Biochemist: The target is tubulin-specific chaperone A from Metschnikowia: MMAPSHLKVHTSALERLMKERTMYLKEVEEGSKQIEEMKLREAESYEIKKQEELVRESQRAIVAVDIKLEKEKKCLSDIILDYDGAESLEAAKDVLKRYEIVFGAR

The starting binder is a nanobody, numbered sequentially along its chain: EVQLVESGGGLVQTGDSLRLSCAASGSTSGIYAMAWFRQAPGKQRELVARVVTGEPPEYADFAKVRFTISRDTAKQTVYLQMSSLRPEDTAVYYCAVASLSGAYWGQGTQVTVSS

Predicted starting complex, target first:
Amino acid sequence: MMAPSHLKVHTSALERLMKERTMYLKEVEEGSKQIEEMKLREAESYEIKKQEELVRESQRAIVAVDIKLEKEKKCLSDIILDYDGAESLEAAKDVLKRYEIVFGAR
Amino acid sequence: EVQLVESGGGLVQTGDSLRLSCAASGSTSGIYAMAWFRQAPGKQRELVARVVTGEPPEYADFAKVRFTISRDTAKQTVYLQMSSLRPEDTAVYYCAVASLSGAYWGQGTQVTVSS
């Protein structure tokens, strides 16, 4: 495979980070539901704490991804601003629109 | 691809309530955020409220007290309940969706609040 362009590399990086974020959010949601079920059936305290630790790990992963997302968002925005090549900007602009829906006005 | 159908706008009086709906169809399993934005004449589009899967709802300051966003996951529909409407709420209200496949926007629904 030929090496992807600078534009393509950073578009794909931002897309991957957005996807990773959604995976961790799903893990937090599913793990939190499991914790509530374990409390309802009065599971042992150490089992509940172990599940809580897994949820906290996913939450920390989201924080790490959000830092990388902000950096990649800025990088891709700068690439688009100065872009004078022949490649379509539609994929890059689309992933930036998704970013704005999730993070805009924060 | 996701198709968005907005409804519920109209002409109302100050103090009235309205509920906006936005139904998503198509490839909806990848949706991870749904939001309402609005744009008044001569102003920039601004966030009203959003819900991101796995996070609590988020509101603009002007919306925190008077508006409530909710999501019916089974219907893939997001609602905006607007109460105590004021003339400054007059705007086109847009539904927006972030999905693994892309960003999608509705056509907008007009809300007009008369005194």

Structural biologist: All the structures and binding effects we discuss are computed predictions, not measurements.

Biochemist: Does changing the binder's arginine 50 to isoleucine and serine 101 to asparagine undermine what our reference, the starting design, does well?

Structural biologist: Yes, it severely undermines predicted binding. In the reference, Arg50 of CDR2 hydrogen-bonds to the target backbone at Ile101, Val102 and Gly104 and packs against Val102 and Phe103, while CDR3's Ser101 only grazes the target. The mutant has no reliable pose. Losing arginine's bonds is a plausible cause, but neither replacement is tested alone.

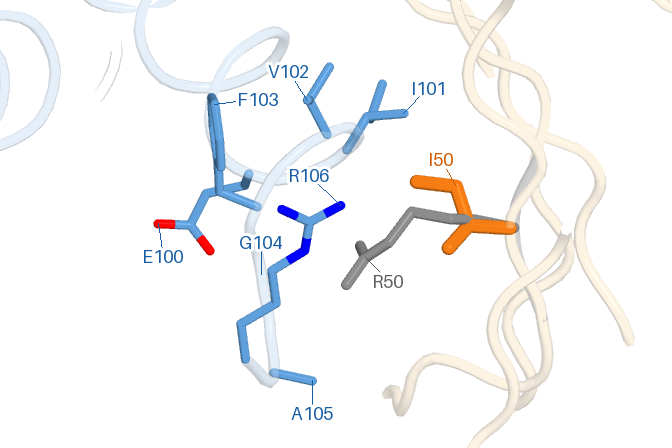
Arginine 50 to isoleucine, overlaid on the earlier pose, with the old side chain gray, the new one orange and target residues Glu100 to Arg106 blue. Dashes in these pictures mark polar contacts in a single prediction; the text follows the consensus of the predictions, so the two can differ.

Biochemist: Describe how the glycine 54 to leucine mutant is expected to bind compared with the reference.

Structural biologist: Far more weakly, in the prediction. Gly54 in CDR2 hardly reaches the target's Leu25, whereas leucine rests against Leu25, Lys26 and Glu29. However, the binder's Tyr32 leaves target Thr22, and its Leu100 loses a backbone hydrogen bond to target Arg98. The local gain seems to cost contacts elsewhere.

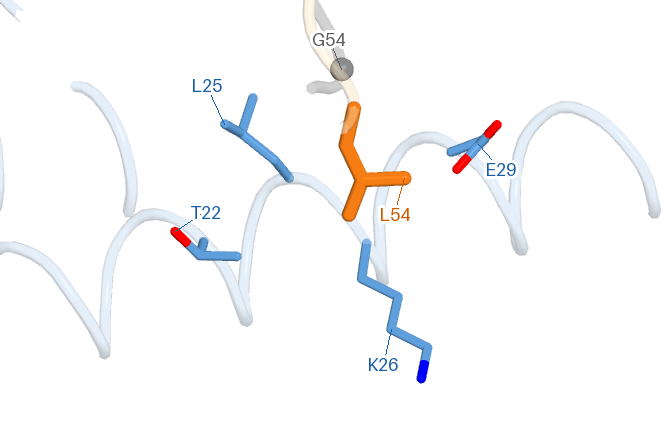
Glycine 54 to leucine, beside target Thr22, Leu25, Lys26 and Glu29.

Biochemist: I'm deciding whether to order serine 99 to phenylalanine. Is it predicted to bind better or worse?

Structural biologist: Much worse; predicted binding drops. Ser99 in CDR3 makes a backbone hydrogen bond to target Arg98, and with phenylalanine the binder cannot be placed confidently. Serine may support the loop shape that this bond needs.

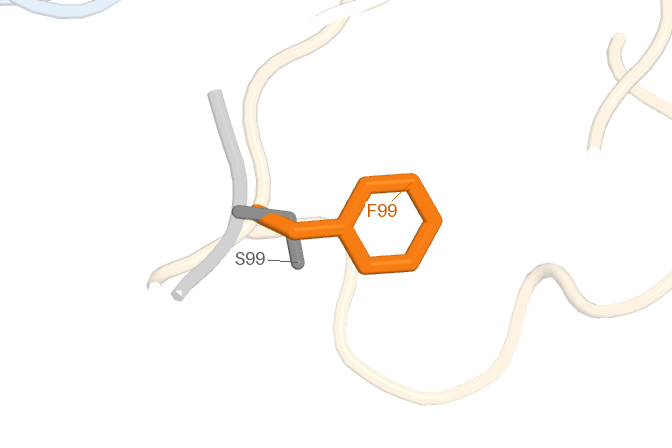
Serine 99 to phenylalanine, with no target residue near enough to draw.

Biochemist: What is your best estimate for serine 99 to arginine: does it strengthen, weaken or preserve binding?

Structural biologist: Weakens it greatly, by this estimate. The bond to target Arg98 goes, and binder Tyr32 leaves target Met18 and Thr22. Framework residues Phe37 and Arg45 now reach target Glu100, the latter through a salt bridge, which suggests that the binder has shifted.

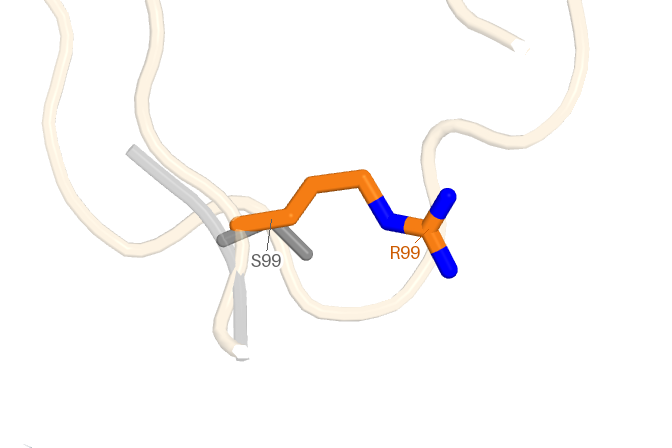
Serine 99 to arginine, with no target residue in drawing range.

Biochemist: Does valine 97 to leucine undermine the reference?

Structural biologist: No, it is predicted to build on it, and this mutant becomes the reference. Either side chain at this CDR3 position only brushes target Ile101. In CDR1, though, Tyr32 trades target Val102 for Lys19, and Ala33 takes up the contact with Val102. I infer an indirect effect on how the loops sit.

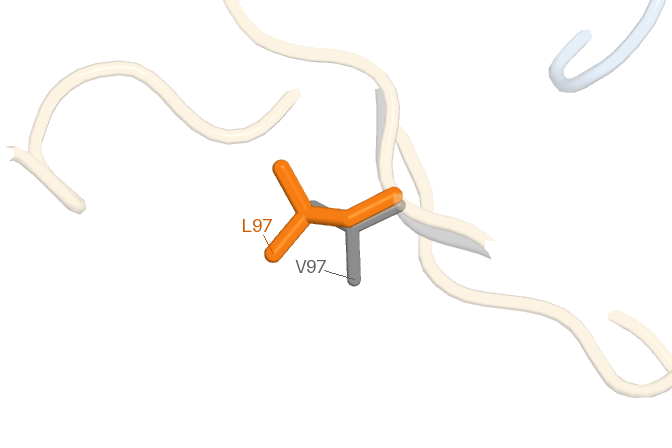
Valine 97 to leucine, with no target residue close enough to show.

Biochemist: How does alanine 98 to valine compare with that reference?

Structural biologist: It is modelled to bind far more weakly. The binder's Ala98 lies against target Arg98 and Ile101. Valine also reaches Val102, but the binder's Ser99 and Ala103 lose their backbone hydrogen bonds, and its Leu47 leaves target Ala105. The extra bulk may prop the surfaces apart.

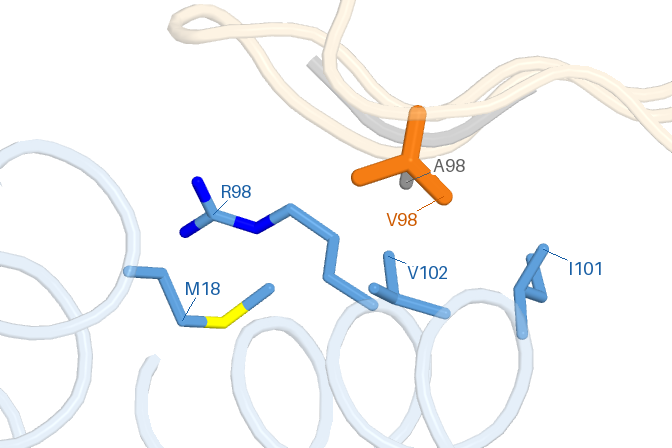
Alanine 98 to valine, among target Met18, Arg98, Ile101 and Val102.

Biochemist: Would alanine 98 to histidine be a better or worse one to order?

Structural biologist: Far worse; computed binding drops. Alanine's packing on target Arg98 and Ile101 gives way to no dependable pose at all. Together with valine, this suggests room for only a very small side chain.

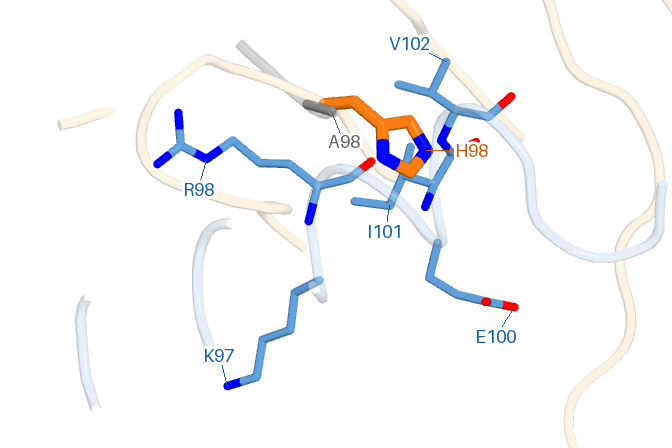
Alanine 98 to histidine, overlaid on the earlier pose near target Lys97, Arg98, Ile101 and Val102.

Biochemist: What is your estimate for alanine 33 to valine?

Structural biologist: It weakens binding sharply, by this estimate. The binder's Ala33 touches target Val102, and the mutant has no trustworthy placement. Valine suits a hydrophobic partner chemically, so I suspect that size is the problem.

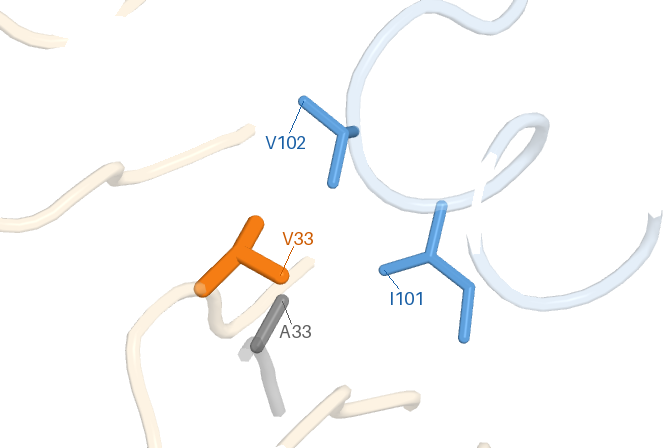
Alanine 33 to valine, beside target Ile101 and Val102.

Biochemist: Does glycine 102 to lysine undermine what the reference does well?

Structural biologist: Yes, badly, according to the prediction. Gly102 in CDR3 skims target Asp94 and Arg98, and lysine skims only Arg98. Binder Tyr32 exchanges target Met18 and Lys19 for Val102, binder Ala98 leaves target Arg98, and framework Phe37 comes into contact. The loop may need glycine's compactness or backbone freedom.

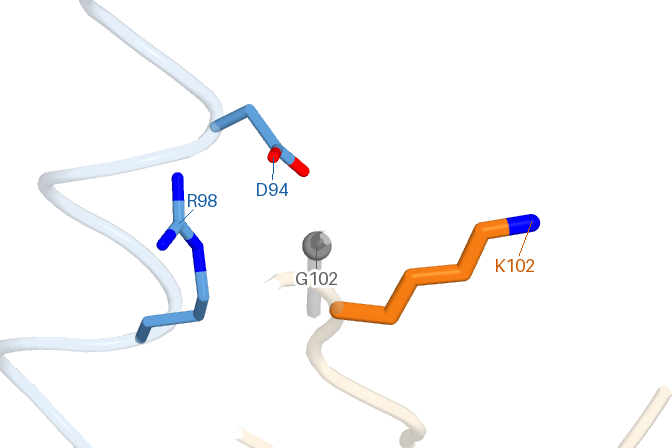
Glycine 102 to lysine, near target Asp94 and Arg98.

Biochemist: Describe the mutant combining glutamate 58 to threonine with serine 99 to aspartate.

Structural biologist: It is predicted to bind more weakly than the reference. Glu58 in CDR2 forms a salt bridge with target Arg106, while the shorter, neutral threonine finds no lasting contact. The backbone bonds from binder positions 99 and 103 to target Arg98 and Asp94 also go. Either replacement could be responsible.

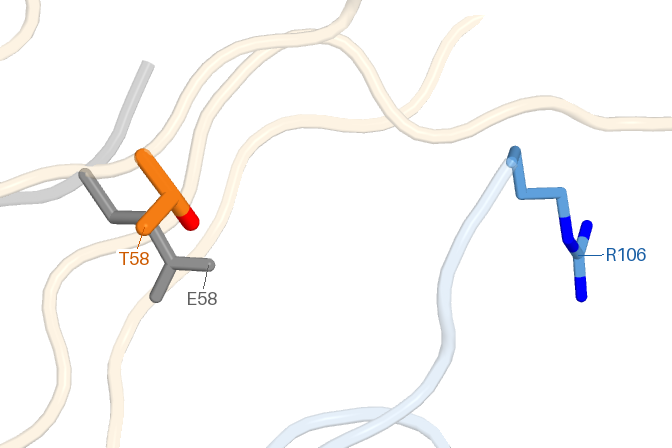
Glutamate 58 to threonine, beside target Arg106.

Biochemist: If I order alanine 103 to isoleucine, should I expect better or worse binding?

Structural biologist: Expect much worse. Ala103 in CDR3 makes a backbone hydrogen bond to target Asp94 and nestles against Lys97 and Arg98. Isoleucine yields no convincing pose, perhaps because its bulk prevents such a close approach to the helix.

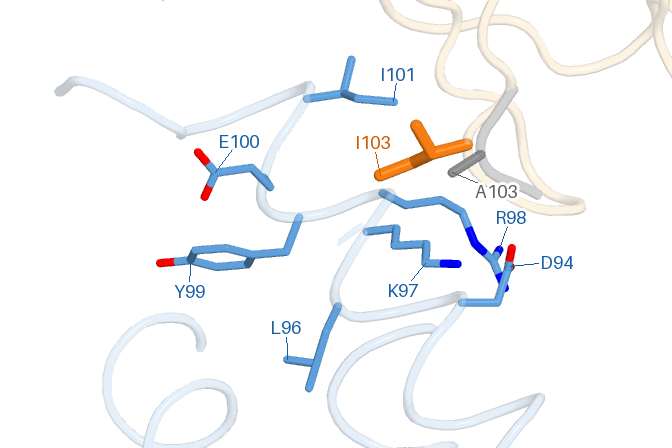
Alanine 103 to isoleucine, overlaid on the earlier pose near target Asp94, Lys97, Arg98 and Ile101.

Biochemist: Would you estimate that serine 101 to threonine strengthens, weakens or preserves binding?

Structural biologist: Weakens it greatly, by this estimate. Both residues only graze target Asp94 and Arg98. Elsewhere, binder Tyr32 moves from target Lys19 to Val102, the binder's Ala33 and Glu55 lose packing, and its Leu100 gains target Thr22. The local contacts don't explain so large a drop.

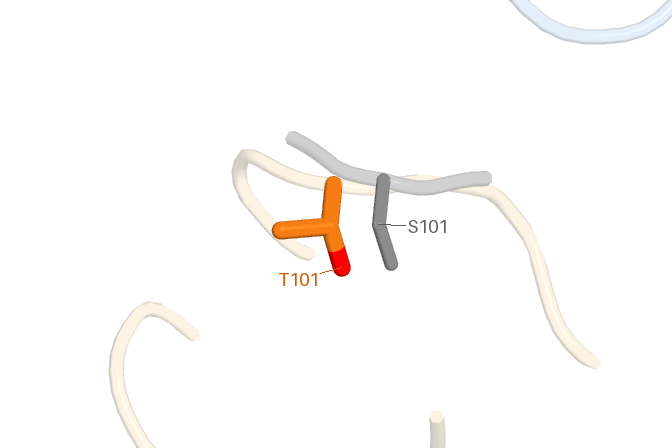
Serine 101 to threonine, with no target residue near enough to draw.

Biochemist: Does tyrosine 32 to threonine undermine the reference?

Structural biologist: Yes, it undermines predicted binding. The tyrosine spans Met18, Lys19 and Thr22 on a target helix, whereas threonine scarcely reaches Thr22 and Val102. The binder's Ser99 and Ala103 also lose their backbone bonds, so the ring may help to seat CDR3.

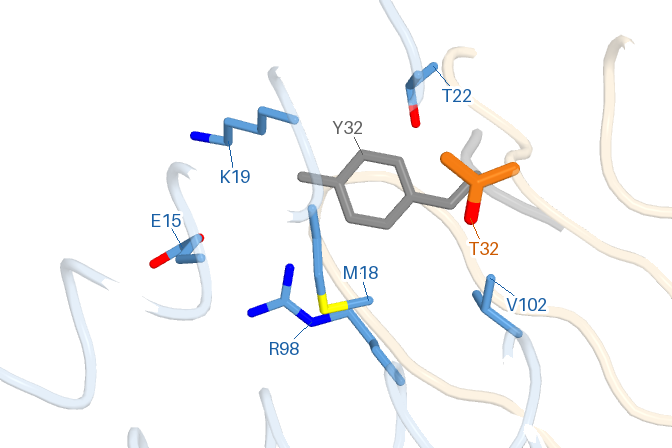
Tyrosine 32 to threonine, with target Met18, Lys19, Thr22 and Val102.

Biochemist: How does tyrosine 32 to glutamate, together with serine 99 to valine, compare?

Structural biologist: It is computed to bind far more weakly than the reference. The pair removes the ring lying on target Met18, Lys19 and Thr22 and alters a residue bonded to target Arg98. No reliable pose emerges, and I can't apportion the loss.

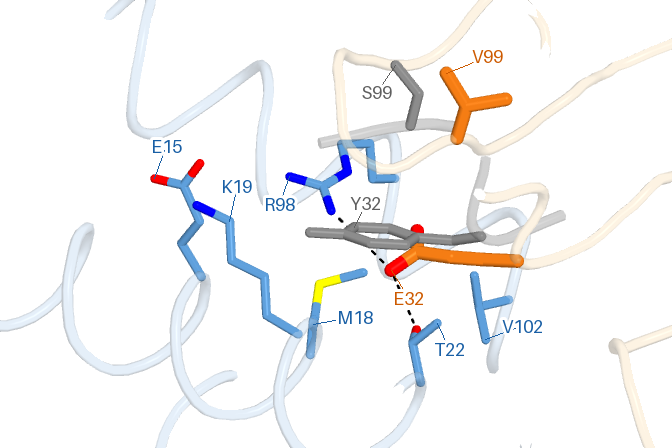
Tyrosine 32 to glutamate and serine 99 to valine, with target Met18, Lys19, Thr22 and Arg98.

Biochemist: I'm considering ordering tyrosine 104 to leucine. Better or worse?

Structural biologist: Worse; modelled binding drops. Tyr104 in CDR3 only brushes target Ile101, and leucine makes no persistent contact. The binder's Ala33 and Val52 lose target Val102, while its Tyr32 moves there from Lys19. Tyr104 may therefore support the loop arrangement indirectly.

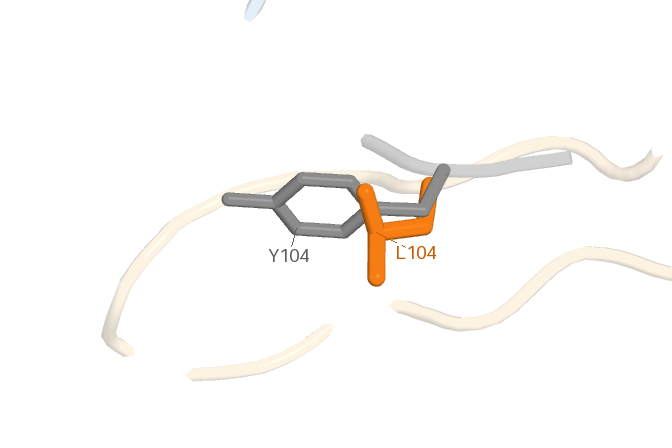
Tyrosine 104 to leucine, with no target residue in drawing range.

Biochemist: Could you give me your best estimate for leucine 100 to isoleucine?

Structural biologist: It strengthens binding, by this estimate, and joins Leu97 in the reference. This CDR3 position keeps its backbone hydrogen bond to target Arg98 but stops packing against Lys19. The contacts don't account for the gain.

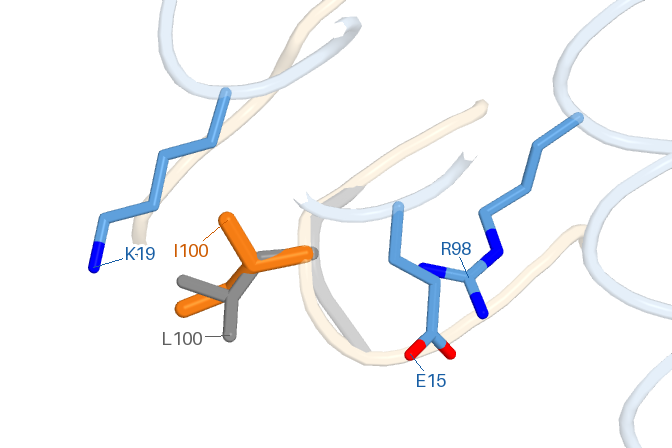
Leucine 100 to isoleucine, near target Glu15, Lys19 and Arg98.

Biochemist: Does glycine 54 to phenylalanine, with isoleucine 100 to glutamate, undermine that reference?

Structural biologist: No, the pair builds on its predicted binding, and both are carried forward. Where glycine hardly touched, Phe54 covers target Thr22, Leu25, Lys26 and Glu29, although binder Thr53 gives up Thr22. The binder's Glu100 keeps the backbone bond to target Arg98 and packs against Lys19. A broad ring plausibly suits that helix face, and an acid suits the basic neighbours, though no salt bridge appears. Neither replacement can take sole credit.

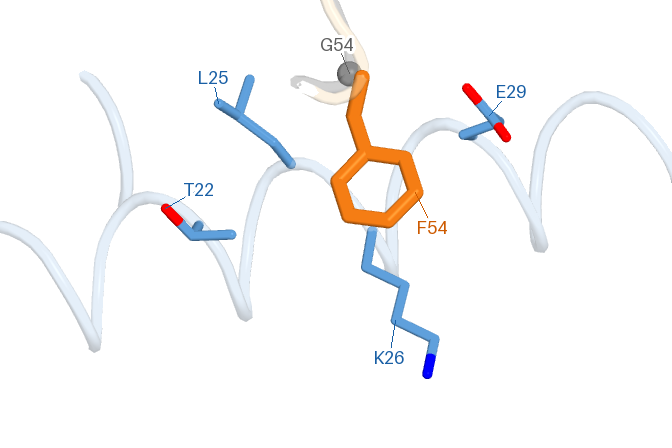
Glycine 54 to phenylalanine, beside target Thr22, Leu25, Lys26 and Glu29.

Biochemist: Describe how glycine 102 to glutamine compares with the updated reference.

Structural biologist: It is expected to bind more weakly. Glutamine retains glycine's glancing contact with target Arg98 but not Asp94. The binder's Ser99 loses its backbone bond, and its Glu100 leaves target Lys19. Since neutral glutamine and charged lysine both hurt, losing glycine itself probably matters.

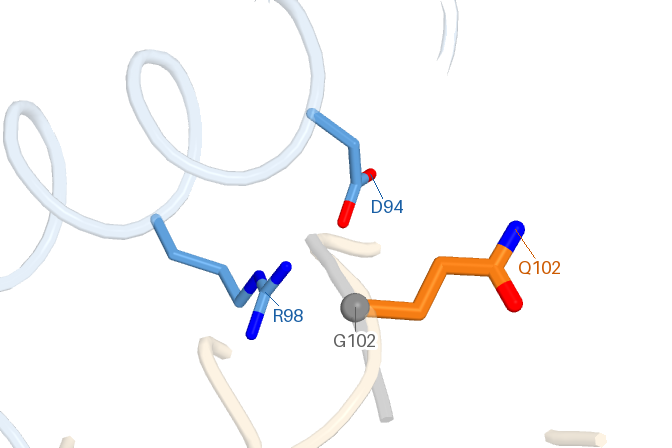
Glycine 102 to glutamine, near target Asp94 and Arg98.

Biochemist: Would tyrosine 32 to glutamate plus phenylalanine 54 to leucine be a better or worse order?

Structural biologist: Worse; predicted binding drops. Glu32 trades the ring's packing for a salt bridge with target Arg98, and Leu54 keeps target Leu25, Lys26 and Glu29 but misses Thr22. The binder's Glu100 and Ala103 lose their backbone bonds. The new bridge apparently fails to compensate, though the two effects aren't separated.

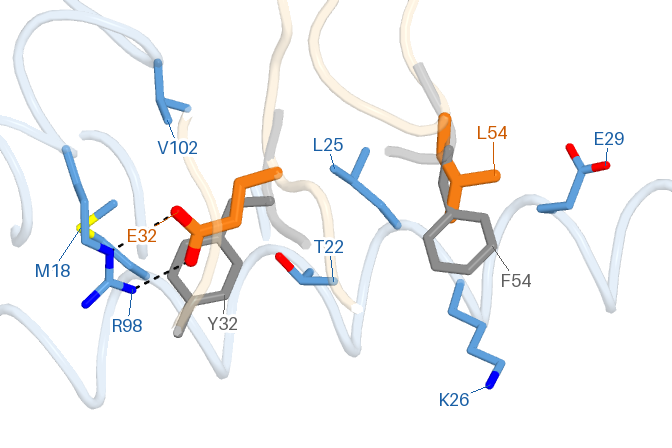
Phenylalanine 54 to leucine and tyrosine 32 to glutamate, with target Met18, Thr22, Leu25, Lys26, Glu29 and Arg98.

Biochemist: Which design is best overall?

Structural biologist: The one carrying glycine 54 to phenylalanine, valine 97 to leucine and leucine 100 to glutamate. It is predicted to bind far better than the start, with a confidently modelled interface: EVQLVESGGGLVQTGDSLRLSCAASGSTSGIYAMAWFRQAPGKQRELVARVVTFEPPEYADFAKVRFTISRDTAKQTVYLQMSSLRPEDTAVYYCALASESGAYWGQGTQVTVSS

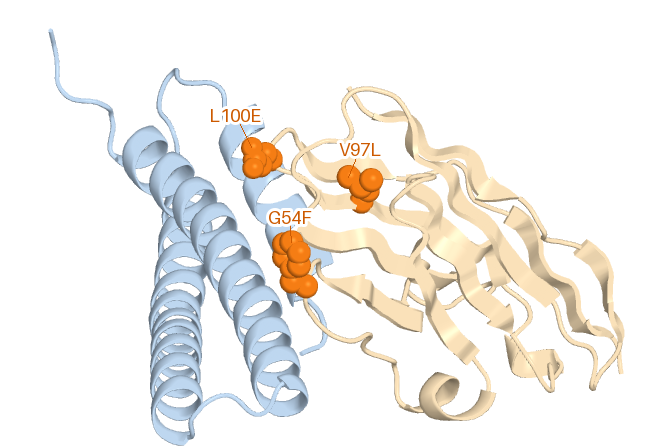
The whole final complex, with the target pale blue, the binder pale orange and side chains that differ from the start as orange spheres.

Biochemist: So what does this target want from a binder?

Structural biologist: The predictions favor aromatic rings at binder positions 32 and 54, along the target helix from Met18 to Glu29, although Phe54's gain is seen only alongside Glu100. At the target's tail, they favor keeping the binder's Arg50 to hydrogen-bond with the backbone, and its acidic Glu55 and Glu58 to pair with target Arg106, with Glu55 also reaching Arg21.

Against the target helix from Asp94 to Val102, they favor a close fit: alanines at binder positions 33, 98 and 103, and backbone hydrogen bonds from positions 99, 100 and 103. Position 100 keeps its bond with either a hydrophobic or an acidic side chain. The binder's Leu97, Ser99, Ser101, Gly102 and Tyr104 appear to support that arrangement. Avoid enlarging those alanines, serines or that glycine, removing the rings, or accepting a new contact at the expense of the backbone bonds to target Asp94 and Arg98.